# A nanobody against a SWIM-type domain-containing protein

The target is a SWIM-type domain-containing protein from a Candidatus Bathyarchaeota archaeon.

Target sequence: MGLERMVEKAERLVRQGRVIYLGGGRYNVIGDHGTYLVNMLPDGKLTCTCQGFQTRRVCSHVAAVIILREIRGFK

Starting nanobody, numbered sequentially along its chain: QLQLVESGGGLVQAGGSMRLSCAASRNIRNYLVGWHRQAPGKQRELVAKIFPSMTDYADSVKGRFTISRDNTKNTVYLQMNSLKVEDTAVYYCAAREGGGRPYYWGQGTQVTVSS

All structures and binding effects here are computed predictions rather than measurements.

## CDR2 near target Leu3

Q: Can phenylalanine in place of binder Asp56 be expected to benefit binding?

A: No, it is predicted to be highly detrimental. Aspartate rests against target Leu3 and hydrogen-bonds to its backbone, a bond the phenyl ring cannot make. The variant has no reliable pose to confirm that explanation. The starting design remains the template, the best design so far on which each step builds.

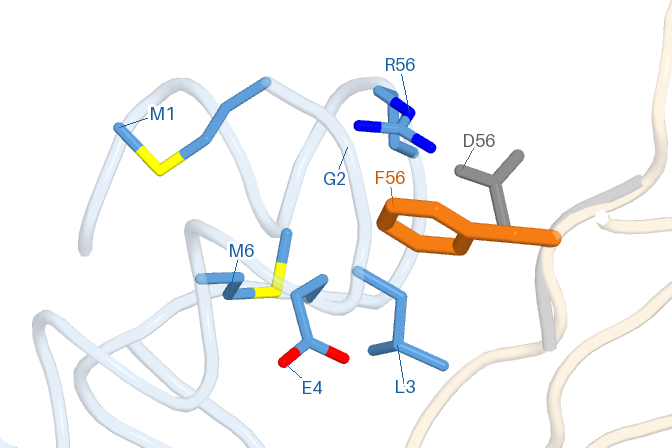
Phenylalanine (orange) in place of Asp56 (gray), overlaid on the earlier pose near target Gly2, Leu3 and Glu4 (blue). These views use one predicted model apiece and draw its polar contacts as dashes; a bond that most other predictions lack is treated as absent in the text.

Q: Does aspartate in place of binder Met54 affect binding?

A: It seems to: predicted binding weakens sharply. Methionine lies against target Leu3, Val58 and Ala63, where burying a charge is probably costly. The variant cannot be placed with confidence and is dropped.

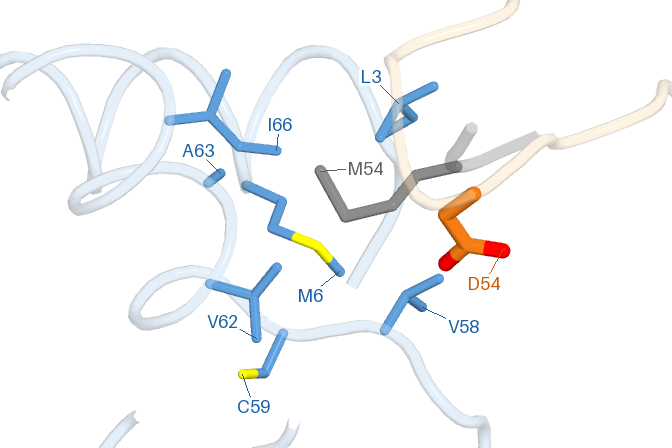
Aspartate in place of Met54, overlaid on the earlier pose near target Leu3, Val58 and Ala63.

Q: True or false: tryptophan in place of binder Met54 would outperform the template.

A: False, it is predicted to fall far short, with no convincing pose. Hydrophobicity alone seems insufficient: this patch may admit a flexible chain but not a broad, rigid ring. Met54 stays.

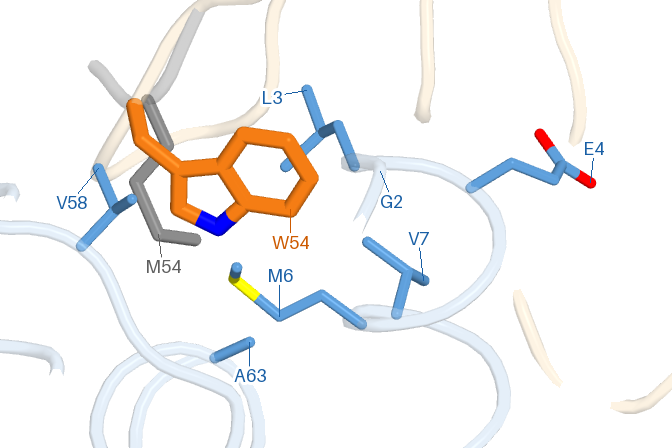
Tryptophan in place of Met54, overlaid on the earlier pose near target Leu3, Val58 and Ala63.

## Around target Glu70 and Val7

Q: Does tryptophan in place of binder Arg29 make a stronger binder?

A: No, a weaker one is predicted, so Arg29 stays. Arginine forms a salt bridge with target Glu70, while the variant's placement is uncertain. Lost charge and added aromatic bulk come together here, and the contacts do not establish the cause.

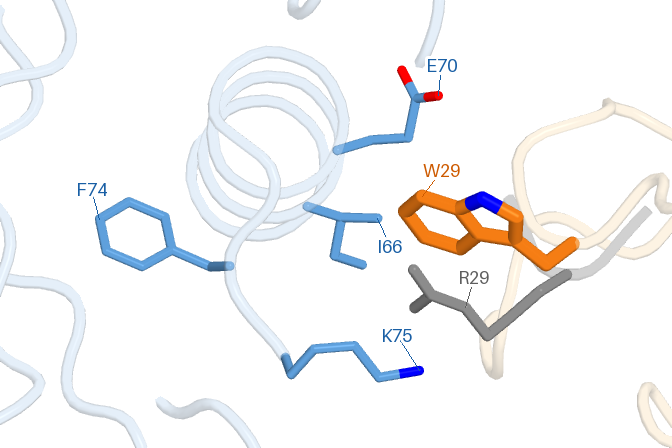
Tryptophan in place of Arg29, with target Ile66, Glu70, Phe74 and Lys75.

Q: Can tyrosine in place of binder Pro52, together with proline in place of Gly98, be regarded as beneficial?

A: Yes, predicted binding improves, and both mutations enter the template. Tyr52 keeps proline's contact with target Ile66 and adds packing and a hydrogen bond to Glu70. Gly98 only grazes target Glu11, whereas Pro98 sits against Val7 and Glu11.

Elsewhere, binder Arg96 gains a salt bridge to target Glu8, and binder Asn30 loses its hydrogen bond to target Glu70. Extra packing or a stiffer CDR3 could help, but neither mutation can be credited alone.

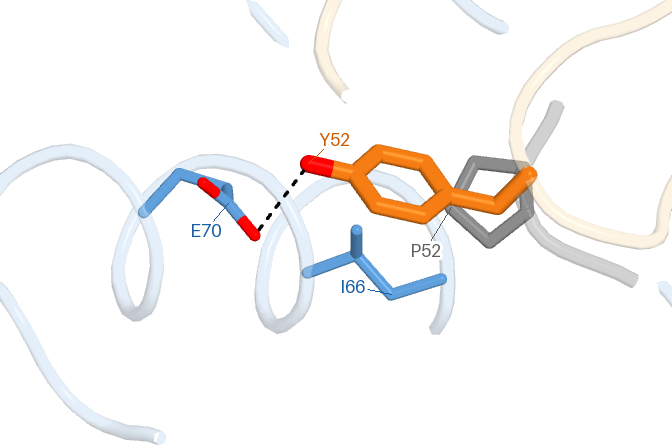
Tyrosine in place of Pro52, with target Ile66 and Glu70.

Q: Does proline in place of binder Tyr52, combined with glutamate in place of Asp56, alter binding?

A: It doesn't appear to: predicted binding is similar, and the template stands. Proline retains target Ile66 but gives up Glu70. Asp56 only touches target Leu3 in this template, while glutamate also bonds to its backbone and reaches Gly2. Binder Asn30 regains its hydrogen bond, so gains may offset losses.

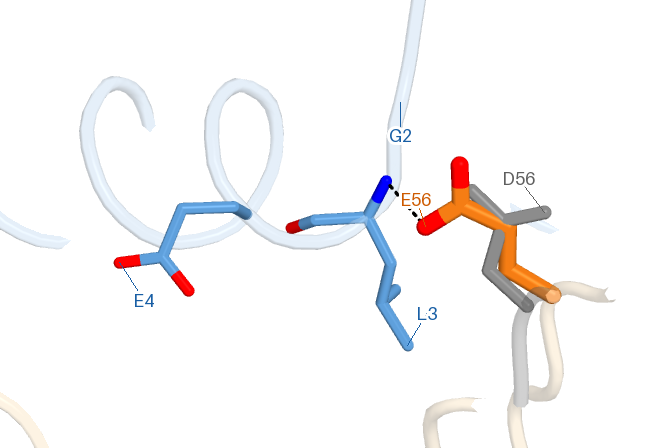
Glutamate in place of Asp56, with target Gly2, Leu3 and Glu4.

Q: True or false: methionine in place of binder Tyr52 would beat the template.

A: False, it is expected to underperform, so Tyr52 stays. Methionine touches target Ile66 but loses the packing and hydrogen bond with Glu70. Proline lacks these too, so its tie in the previous step may reflect its rigidity or the accompanying mutation.

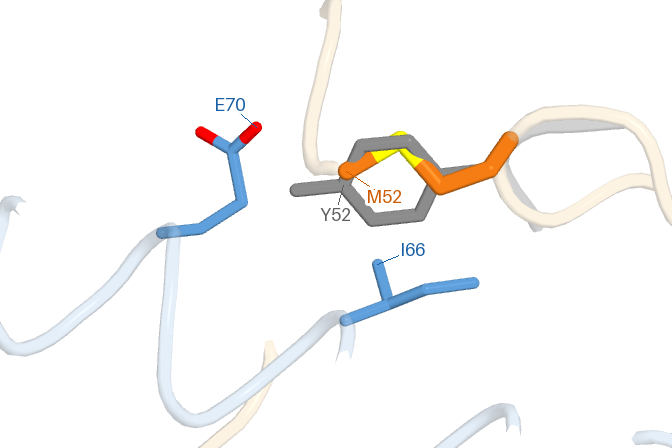
Methionine in place of Tyr52, with target Ile66 and Glu70.

Q: Is the binder stronger with isoleucine in place of its Phe51 and tyrosine in place of its Pro98?

A: No, it is predicted to be much weaker, and neither mutation is kept. Position 51 trades target Ile67 for Leu3 while retaining Val7. Position 98 keeps target Glu11 but leaves Val7 for Glu8, bonding to its backbone.

The binder also shifts, separating its Tyr52 from target Ile66 and its Met54 from target Val58. Disrupted hydrophobic packing is a plausible cause, though this step isolates neither mutation.

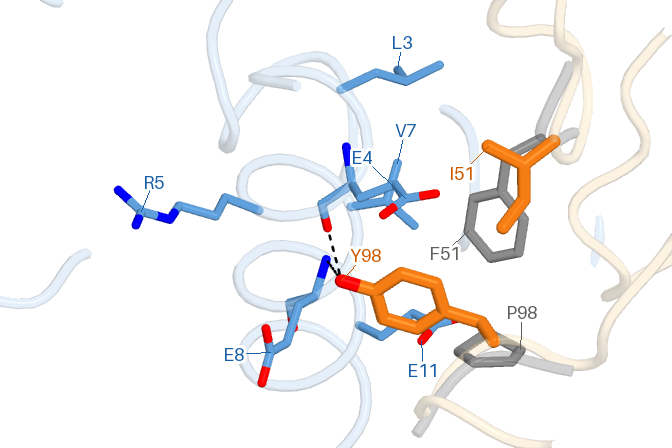
Tyrosine in place of Pro98 and isoleucine in place of Phe51, with the old binder overlaid on the new pose near target Leu3, Val7, Glu8 and Glu11.

Q: Can asparagine in place of binder Arg29 be counted as a benefit?

A: No, it is predicted to be inconsequential, and Arg29 stays. The salt bridge to target Glu70 disappears with no lasting contact to replace it. That bridge therefore looks dispensable, suggesting that tryptophan's earlier penalty comes from its bulk or hydrophobicity.

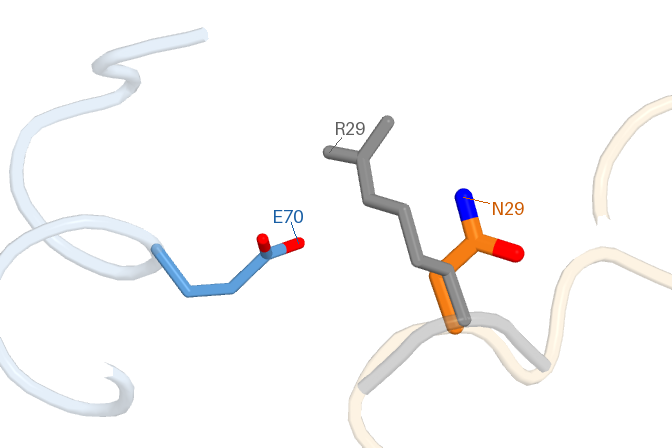
Asparagine in place of Arg29, with target Glu70.

## CDR2 near target Leu46

Q: Does tyrosine in place of binder Ser53 affect binding?

A: It seems to: modelled binding improves, and Tyr53 joins the template. Serine has no consistent partner, whereas tyrosine lies against target Lys45 and hydrogen-bonds to the Leu46 backbone. Its longer reach may widen the interface. Binder Asp56 also gains a salt bridge to target Arg56, although binder Tyr52 loses its packing against target Glu70.

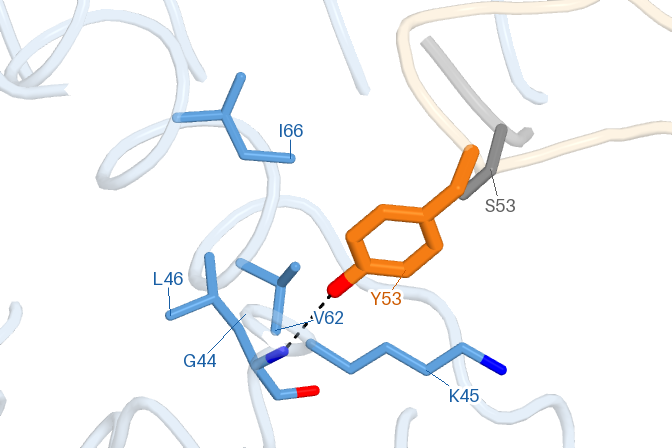
Tyrosine in place of Ser53, with target Gly44, Lys45 and Leu46.

## The helices bearing target Glu11 and Ile67

Q: True or false: serine in place of binder Gly100 would outperform the template.

A: False, the two are predicted to tie, so glycine stays. Its backbone hydrogen bond to target Glu8 is lost, and serine finds no stable contact. Binder Arg96 and Gly99 gain bonds to target Glu11, which may compensate.

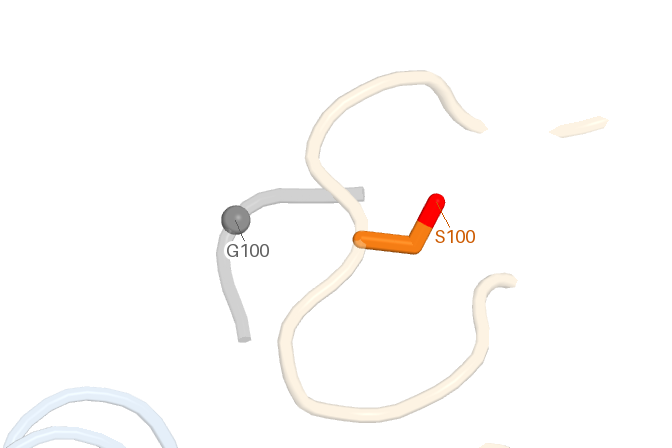
Serine in place of Gly100, with the old binder overlaid on the new pose and no target residue near enough to draw.

Q: Does tyrosine in place of binder Pro98, on its own, give a stronger binder?

A: No, an equivalent one is predicted, and Pro98 stays. Tyrosine keeps target Glu11 and exchanges Val7 for Ile67. This tolerance points toward isoleucine at binder position 51, or the combination, as the problem in the earlier pair, although the template has since changed.

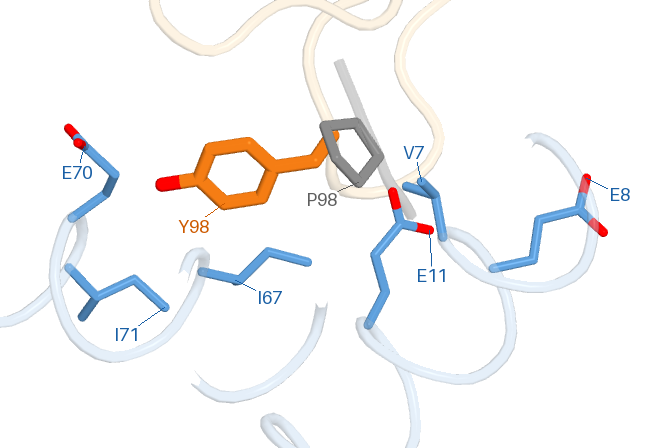
Tyrosine in place of Pro98, with target Val7, Glu11 and Ile67.

Q: Can tryptophan in place of binder Phe51 be considered beneficial?

A: No, it makes little computed difference, and Phe51 stays. The larger ring adds target Leu3, Ala63 and Ile66 to the existing Val7 and Ile67 contacts. However, binder Tyr53 loses target Lys45 and Leu46, and binder Met54 loses target Ala63, perhaps cancelling the gain.

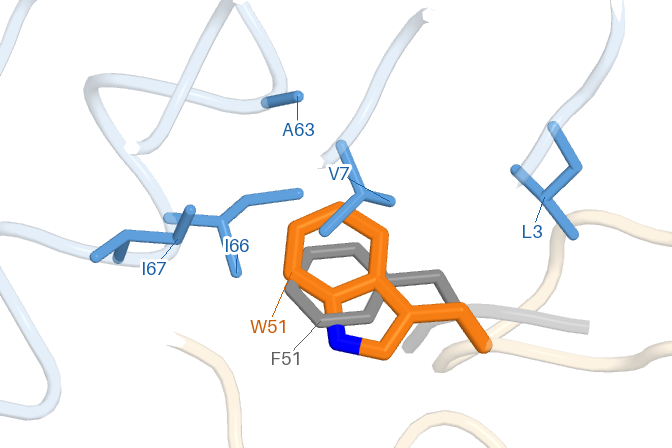
Tryptophan in place of Phe51, with target Leu3, Val7, Ala63, Ile66 and Ile67.

Q: Does leucine in place of binder Gly99 change binding?

A: It seems to: predicted binding improves, and Leu99 enters the template. Glycine offers only a backbone hydrogen bond to target Glu8. Leucine's backbone bonds to target Glu11, while its side chain nestles against Glu11, Arg15, Ile67 and Ile71.

Covering the isoleucines and the nonpolar stems of the charged residues probably helps, as may binder Arg96's regained bridge to target Glu11. The gain comes despite binder Tyr53 losing its contacts and binder Asp56 losing its bridge to target Arg56.

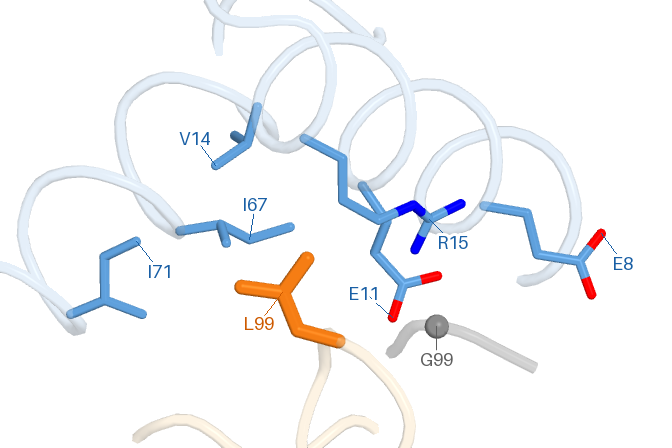
Leucine in place of Gly99, with target Glu11, Arg15, Ile67 and Ile71.

## The target's N-terminal helix

Q: True or false: tryptophan in place of binder Asp56 would surpass the template.

A: False, it is predicted to underperform and is dropped. Tryptophan touches target Gly2 and Leu3 but loses aspartate's hydrogen bond to the Leu3 backbone. Exposed backbone NH groups at the start of a helix suit a carboxylate, which could explain why both aromatic replacements fare poorly.

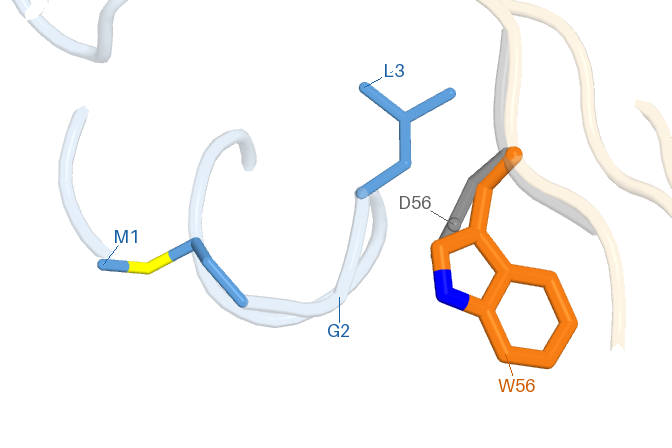
Tryptophan in place of Asp56, with target Met1, Gly2 and Leu3.

Q: Is the binder stronger with only glutamate in place of its Asp56?

A: No, it is modelled as equivalent, so Asp56 stays. Glutamate preserves the packing and backbone hydrogen bond with target Leu3 and adds contact with Gly2. The carboxylate seems to matter more than side-chain length.

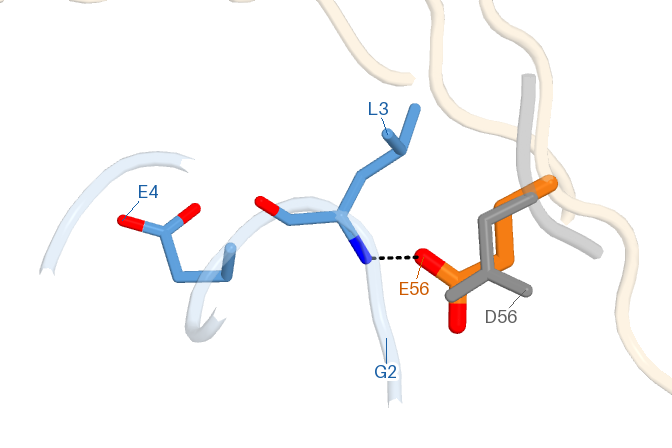
Glutamate in place of Asp56, with target Gly2, Leu3 and Glu4.

Q: Can tyrosine in place of binder Arg96 be expected to help?

A: No, it is predicted to be very detrimental, and Arg96 stays. Arginine forms salt bridges with target Glu4 and Glu11, whereas tyrosine touches and hydrogen-bonds to Glu11 alone. Binder Tyr103 also loses its packing against target Glu4. This acidic face apparently favors a positive charge.

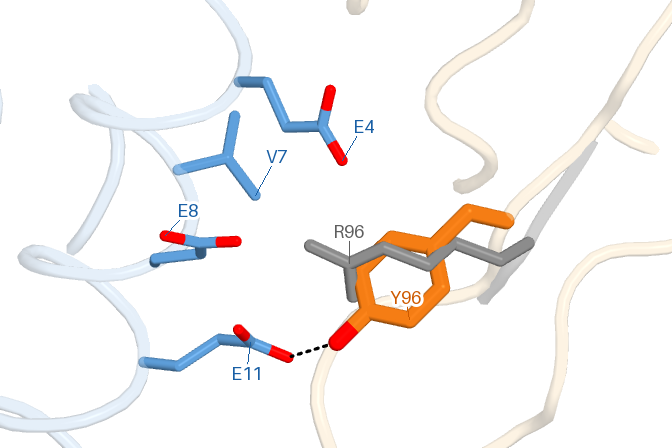
Tyrosine in place of Arg96, with target Glu4, Val7, Glu8 and Glu11.

## The whole interface

The best design carries tyrosine in place of both Pro52 and Ser53, proline in place of Gly98, and leucine in place of Gly99. It is predicted to bind far better than the starting nanobody, with a confidently modelled interface.

Final sequence: QLQLVESGGGLVQAGGSMRLSCAASRNIRNYLVGWHRQAPGKQRELVAKIFYYMTDYADSVKGRFTISRDNTKNTVYLQMNSLKVEDTAVYYCAAREPLGRPYYWGQGTQVTVSS

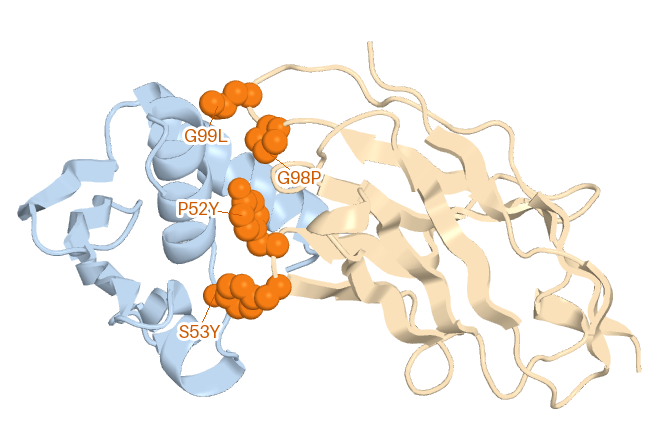
The final complex, with the target pale blue, the binder pale orange and side chains that differ from the start as orange spheres.

The predictions favor a hydrophobic center over target Leu3, Val7, Val58, Ala63, Ile66 and Ile67, supplied by an aromatic ring at binder position 51 and flexible methionine at 54. Binder Leu99 extends that coverage to target Ile71, and binder Tyr52 combines packing with a hydrogen bond to target Glu70. Proline and tyrosine both suit binder position 98. Tyr53 is favored when introduced, although its contacts do not persist in the final model.

Around this center, the models favor arginine at binder position 96, facing target Glu4 and Glu11, and either aspartate or glutamate at 56, facing the target's Leu3 backbone. In the binder, they argue against aspartate or tryptophan at 54, aromatic rings at 56, tryptophan at 29, tyrosine at 96 and, less certainly, isoleucine at 51.